Redesigning a nanobody against a bacterial PTS EIIB domain: a residue-by-residue review

The target is a PTS EIIB type-1 domain-containing protein from Gammaproteobacteria, and the sequence used may be one domain of a longer protein. EIIB domains belong to the bacterial phosphotransferase system, which takes up sugars and phosphorylates them.

Target sequence: MVSLKSFLHHVTRPQPATTQTLTEEEREQIARLVADFGGQENIESVDACMTRLRVKVKELTRVDTEALQSEGALGVIILGQEVHAIFGKQSDALRKLLDERFRNA

The site centers on a strand running from Leu74 to Leu79, with Arg52 and Ile86 on neighboring strands. Thr65, Glu66 and Gln69 lie on a helix at one side, and Met50, Thr51, Gly88 and Lys89 are in loops at the other. It is therefore a largely greasy surface with charged and polar groups around it. The binder is a nanobody, a single antibody domain that makes contact mostly through three loops, CDR1 to CDR3. Residues are numbered sequentially along each chain shown, not by an antibody scheme.

Starting binder: QVKLQQSGGGLVQPGGSLRLSCAASESLSIFNLAGWYRQAPGNQRELVATILKNGETNYADSVKGRFTISRDNAKNTVYLQMNNLEPGDTAVYYCNLVKQRSKGLSKEYWGQGTQVTVSS

In the starting model, CDR3 lies along the target strand. Binder Gly104 and Ser106 both pair backbone to backbone with target Val76, Val98 rests against Ile77 and Ile86, and Glu108 forms a salt bridge with Arg52. CDR1 and CDR2 cover Leu74, Ile86 and the loops. Structures and binding changes alike are a model's predictions; nothing here was measured. Each variant below is compared with the template, the best design at that point.

The first variant was Leu52→Phe + Val98→Ile. Leu52, in CDR2, touched target Leu74; Val98, in CDR3, sat against Ile77 and Ile86. Computed binding went up, and the double mutant became the template. Phe52 now reached Thr51 as well as Leu74, while Ile98 kept both of its predecessor's neighbors. Larger nonpolar side chains probably cover this greasy surface better, though the pair does not show which mutation mattered more.

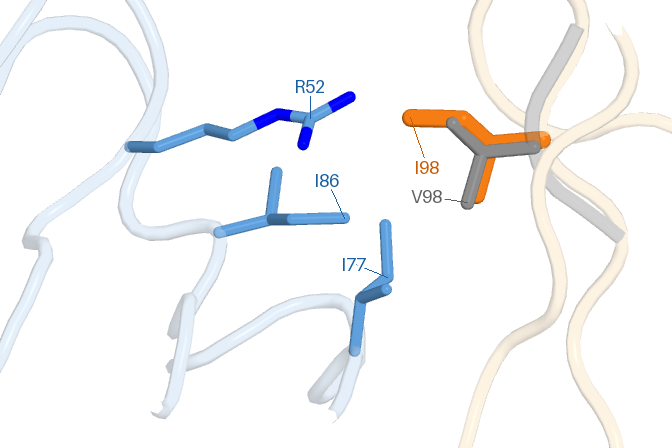
Val98→Ile in close-up, with the old side chain gray, the new one orange and target residues Arg52, Ile77 and Ile86 blue. These views use one predicted model apiece and draw its polar contacts as dashes; the discussion ignores those that don't recur across predictions.

Next came Glu108→Ala, near the end of CDR3. Glu108 held its salt bridge with target Arg52 and also lay against Ile77. The change is predicted to be highly damaging, so the template stayed. The model could not place this variant with confidence, which leaves no new contacts to read. Alanine has no charge to offer Arg52, and that loss is the likely reason.

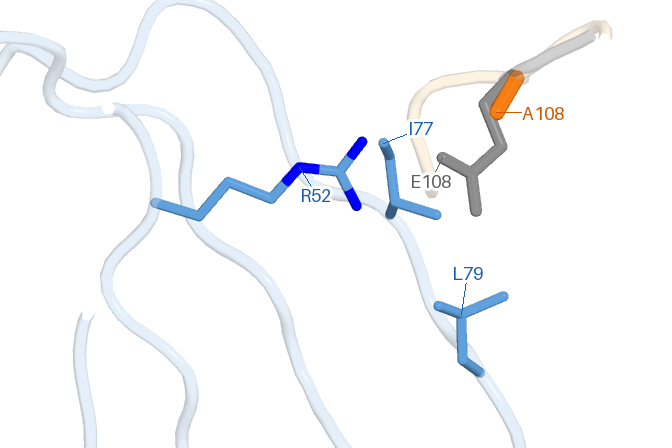
Glu108→Ala laid onto the earlier design's pose, near target residues Arg52, Ile77 and Leu79.

Gly104→Val put a branched side chain in the middle of CDR3, where the glycine paired through its backbone with target Val76. The variant scored far below the template and was dropped. Its placement was again too uncertain to interpret. Glycine has no side chain, so the added bulk may have been hard to fit where the two backbones run close.

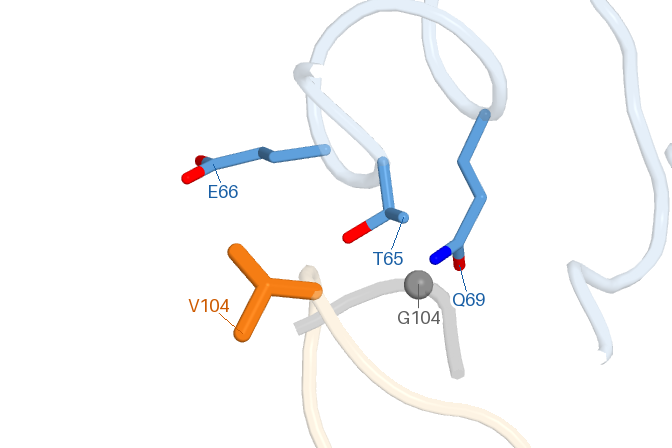
Gly104→Val, with target residues Thr65, Glu66 and Gln69.

Leu33→Lys + Ser106→Thr changed CDR1 and CDR3 together. Leu33 made only light contact with target Thr51, Leu74 and Ile86; Ser106 sat against Gly75 and paired backbone to backbone with Val76. The pair is predicted to bind much more weakly, and the template was kept. With no reliable pose, the two effects cannot be separated, but a charged lysine beside Leu74 and Ile86 is a plausible problem.

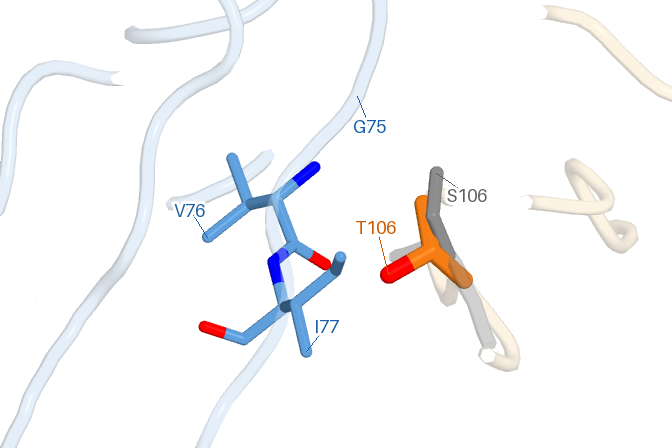
Ser106→Thr laid onto the earlier design's pose, near target residues Gly75, Val76 and Ile77.

Lys103→Arg + Leu105→Phe altered two CDR3 residues facing the target's helix. Lys103 used its backbone to hydrogen-bond Thr65 and lay against Glu66, while Leu105 touched Thr65. This variant came out far behind in the prediction, leaving the template unchanged. Arginine keeps the positive charge, so the larger phenylalanine is the more obvious suspect, but the model settled on no dependable pose and neither mutation was isolated.

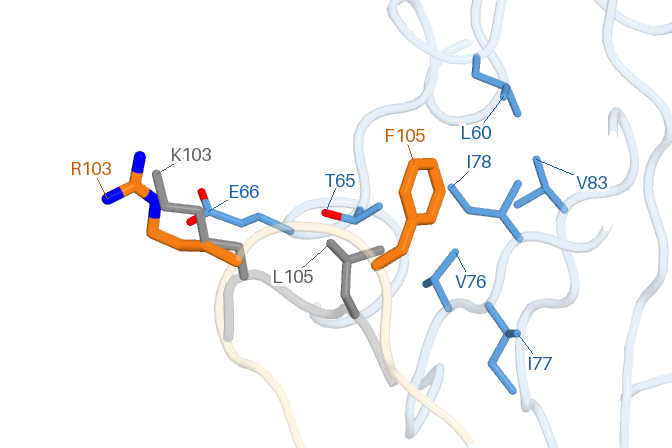
Leu105→Phe and Lys103→Arg, with target residues Leu60, Thr65, Glu66, Val76, Ile77, Ile78 and Val83.

Thr57→Ser + Gln100→Arg worked at the margins. Thr57, in CDR2, had no lasting contact with the target; Gln100, in CDR3, grazed Gln69 and Leu74. Computed binding went down, though less steeply than for the previous variant, and the template stood. The pose was unreliable and the old contacts were slight, so they do not explain the drop.

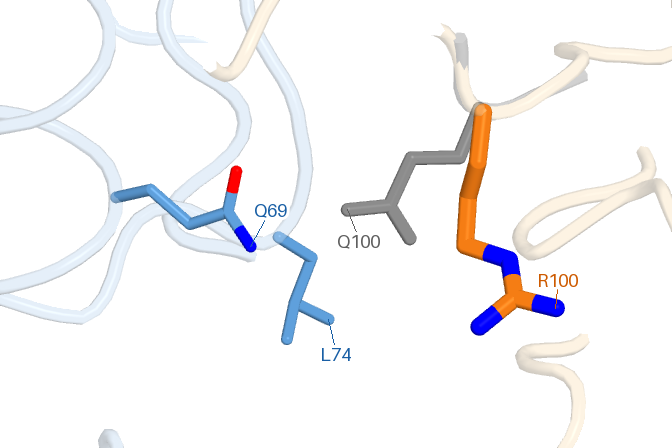
Gln100→Arg, near target residues Gln69 and Leu74.

Ile98→Leu + Leu105→Ile exchanged one branched nonpolar side chain for another at two CDR3 positions. Ile98 rested on target Ile77 and Ile86, and Leu105 on Thr65. The variant is predicted to bind more weakly than the template, which was retained. Leu98 kept both neighbors and Ile105 even added Ile78, but Lys103 lost its contact with Glu66. Side-chain shape may matter here as well as greasiness; the data do not say at which position.

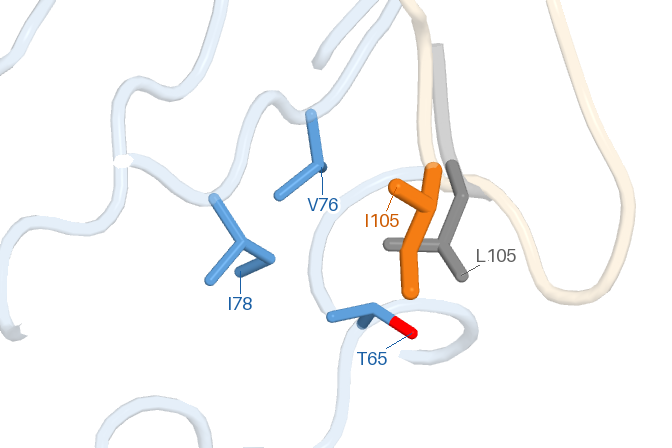
Leu105→Ile, with target residues Thr65, Val76 and Ile78.

Asn32→Ile replaced a polar CDR1 residue that only brushed target Leu74. It is predicted to be advantageous, and Ile32 was carried into the template. The new side chain lay firmly against Leu74. A nonpolar group suits a leucine better than an amide does, which probably accounts for the gain.

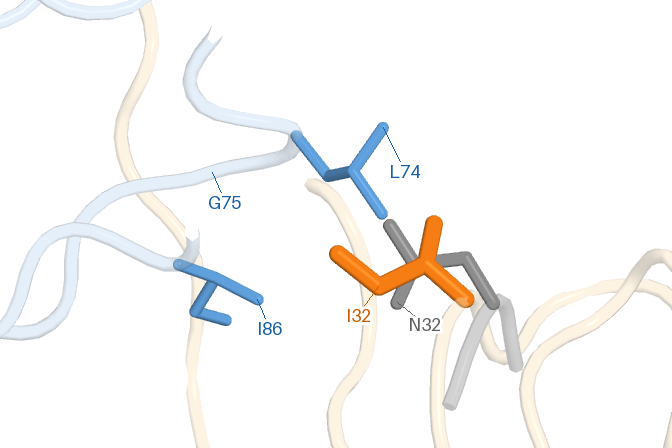
Asn32→Ile, with target residues Leu74, Gly75 and Ile86.

Gly104→Lys + Glu108→Trp changed both the glycine paired with target Val76 and the glutamate bridged to Arg52. The variant scored far below the template and was not kept. No trustworthy pose came with it. Tryptophan cannot replace the negative charge facing Arg52, and lysine adds bulk at the glycine, so either mutation could have contributed.

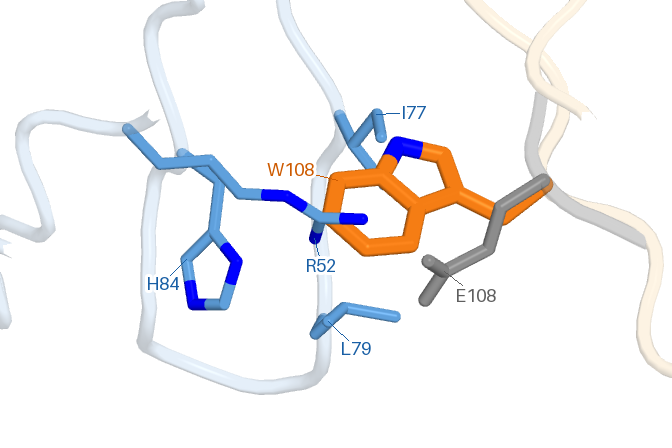
Glu108→Trp laid onto the earlier design's pose, near target residues Arg52, Ile77, Leu79 and His84.

Phe52→Leu restored the starting residue in CDR2, with the rest of the template unchanged. Phe52 was touching target Thr51, Leu74 and Gly88. Binding is predicted to be much weaker, so Phe52 stayed. Leu52 held on to Leu74 alone, and the smaller side chain's lost coverage is the likely cause. In this template, at least, the phenylalanine carries real weight by itself.

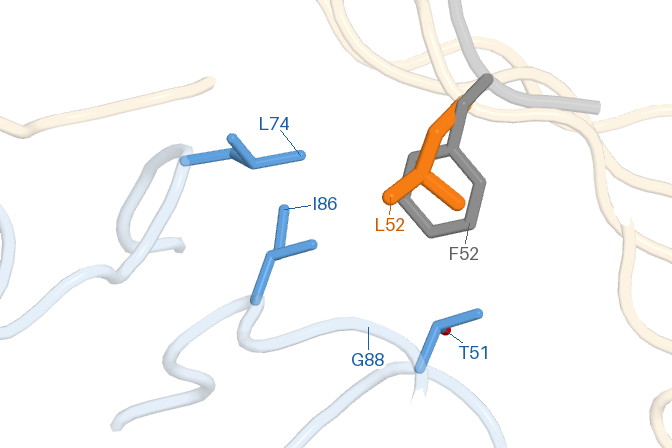
Phe52→Leu, with target residues Thr51, Leu74, Ile86 and Gly88.

Ser106→Tyr placed a large aromatic ring in CDR3, where the serine lay against target Gly75 and its backbone paired with Val76. The mutation is predicted to be severely damaging, and the template was unaffected. The model gave no firm pose. A ring this size probably has little room so close to the target strand.

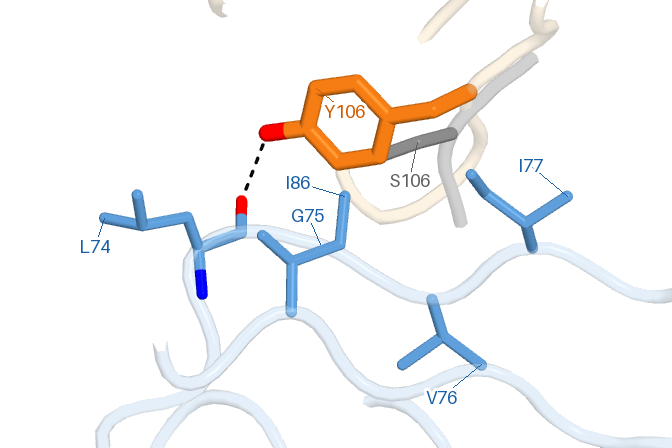
Ser106→Tyr, with target residues Leu74, Gly75, Val76, Ile77 and Ile86.

Tyr59→Ile lay toward the end of CDR2, where the tyrosine only skimmed target Met50. It is predicted to be tolerated: the score hardly moved, and the template was left as it was. Ile59 touched Met50 just as lightly. Nearby, Asn58 and Ala60 gained contact with Met50, while Lys103 lost a backbone hydrogen bond with Glu66. With so little riding on the side chain, a near-neutral result is unsurprising.

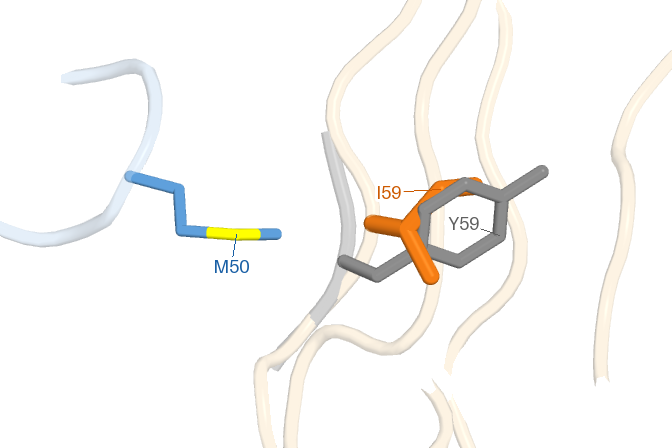
Tyr59→Ile, with target residue Met50.

Gly104→Val was then tried again, now with Ile32 in the template; the glycine still paired with target Val76. The variant came out behind once more, by a smaller margin than before, and was rejected. This time the pose was readable. Val104 no longer paired with Val76; its backbone bonded to Thr65 and its side chain met Glu66. Lys103's backbone moved its hydrogen bond to Gln69, Ser106's side chain bonded to the backbone of Val76, and Leu105 lost Thr65. The added side chain seems to have shifted the loop away from its better pairing.

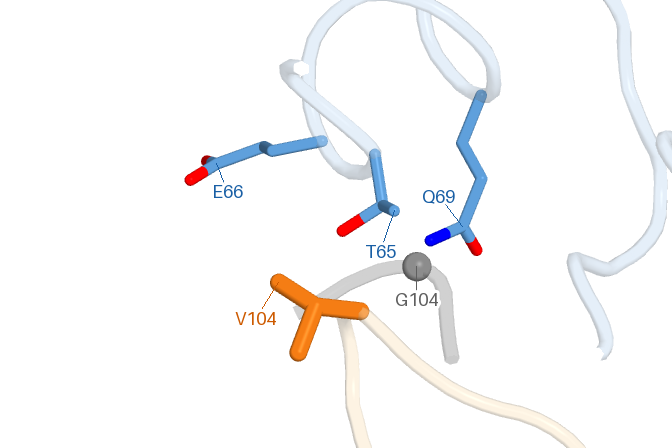
Gly104→Val in the later template, with target residues Thr65, Glu66 and Gln69.

Leu33→Lys was next made alone, in CDR1, where the leucine touched target Thr51. Computed binding fell sharply, and Leu33 remained. There was no confident placement to examine. Lysine's charge is probably costly to bury at this spot, and the result shows that this mutation is enough to do harm without a partner.

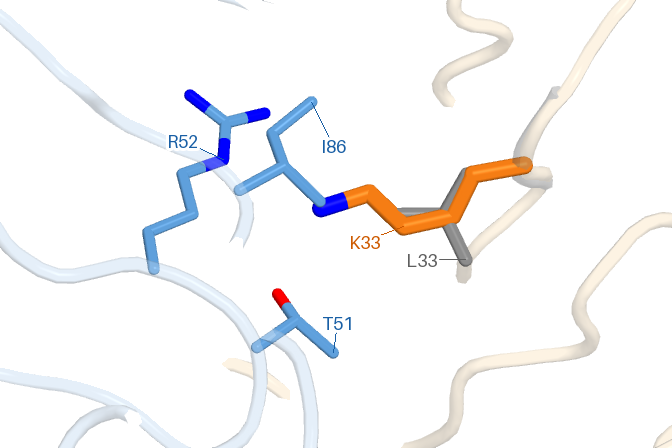
Leu33→Lys laid onto the earlier design's pose, near target residues Thr51, Arg52 and Ile86.

Ser106→Arg put a long, charged side chain at the CDR3 position that sat on target Gly75 and paired with Val76. It is predicted to bind far more weakly, so the template held. Its pose, too, was unreliable. Size and charge could both be at fault in such a close-packed place.

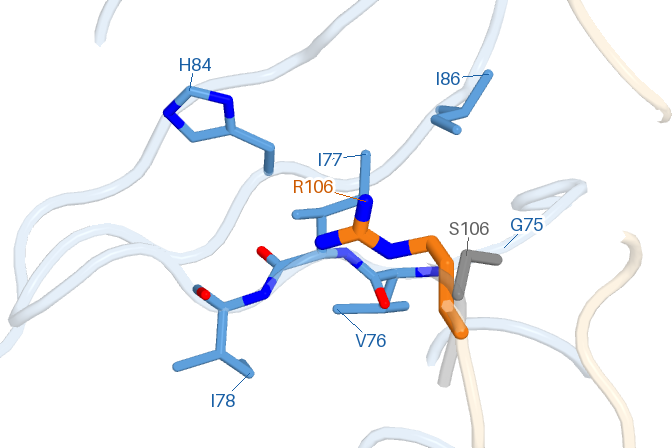
Ser106→Arg laid onto the earlier design's pose, near target residues Gly75, Val76, Ile77, Ile78, His84 and Ile86.

Asn58→Val + Ser106→Ala paired a CDR2 change with a CDR3 one. Asn58 lightly touched target Met50, Thr51 and Lys89; Ser106 had the same contacts as before. The variant scored above the template and replaced it. Val58 settled against Met50 and Lys89, while Ala106 preserved both the Gly75 contact and the backbone pairing with Val76. Gln100's side chain also gained a hydrogen bond to the backbone of Leu74, though Leu33 lost Thr51. A nonpolar valine suits Met50, but the two mutations were not separated.

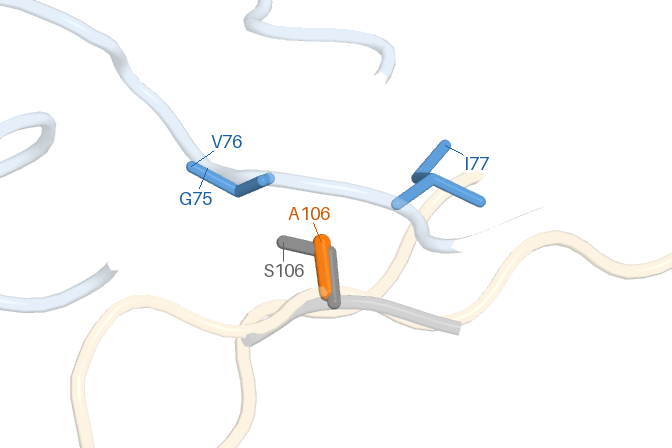
Ser106→Ala, with target residues Gly75, Val76 and Ile77.

Ile98→Phe + Gly104→Val combined a larger CDR3 side chain with the glycine replacement. Ile98 was resting on target Ile77 and Ile86, and Gly104 was paired with Val76. This variant is predicted to be much worse than the template, which stayed in place. Without a dependable pose the effect of Phe98 cannot be singled out; added bulk at Gly104 remains a likely contributor.

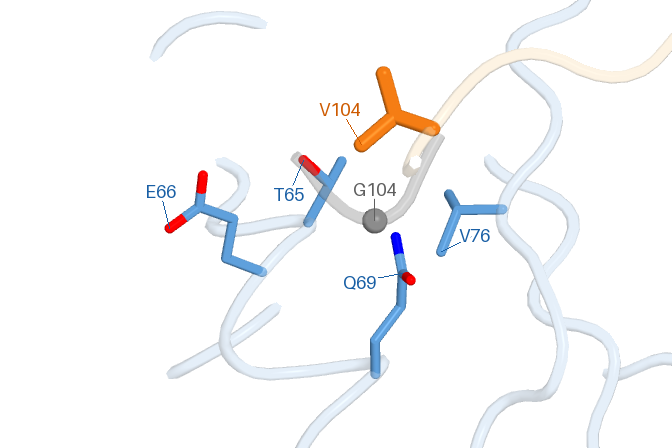
Gly104→Val, with target residues Thr65, Glu66, Gln69 and Val76.

The overall best is thus the variant that brought in Val58 and Ala106, on top of Ile32, Phe52 and Ile98. It is predicted to bind far more tightly than the starting design, with a confidently modelled interface.

Final binder: QVKLQQSGGGLVQPGGSLRLSCAASESLSIFILAGWYRQAPGNQRELVATIFKNGETVYADSVKGRFTISRDNAKNTVYLQMNNLEPGDTAVYYCNLIKQRSKGLAKEYWGQGTQVTVSS

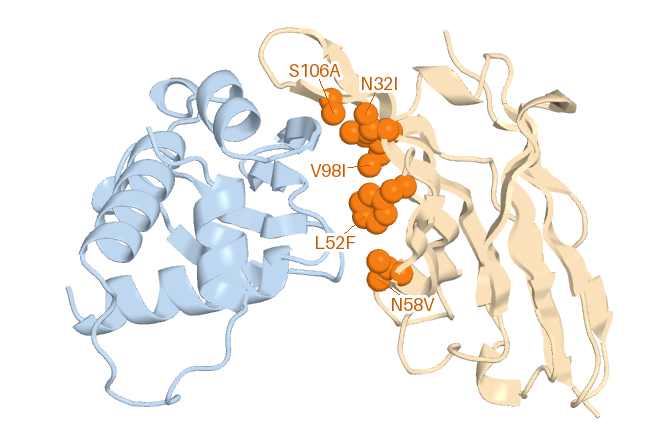
The whole final complex, target pale blue and binder pale orange, with the side chains that differ from the start as orange spheres.

For this target, the predictions favor a binder whose CDR3 lies along the strand at Val76. Position 104 should stay glycine: valine alone lost twice, and lysine failed in a pair. Position 106 should stay small, since tyrosine and arginine each failed alone; alanine was accepted alongside Val58. Position 108 needs a negative charge for Arg52, as alanine's failure suggests. Around the strand, nonpolar side chains are favored: isoleucine at 32 and phenylalanine at 52 for Leu74, and leucine rather than lysine at 33. Isoleucine at 98 suits Ile77 and Ile86, and valine at 58 suits Met50, but both arrived with partners, so their own shares are uncertain. Lys103 and Leu105 are best left alone, with the caution that their replacements were only tested in combinations. Position 59 looks free to vary, at least to isoleucine. Above all, avoid bulk where CDR3 runs against the strand, charge at position 33, and the loss of the glutamate facing Arg52.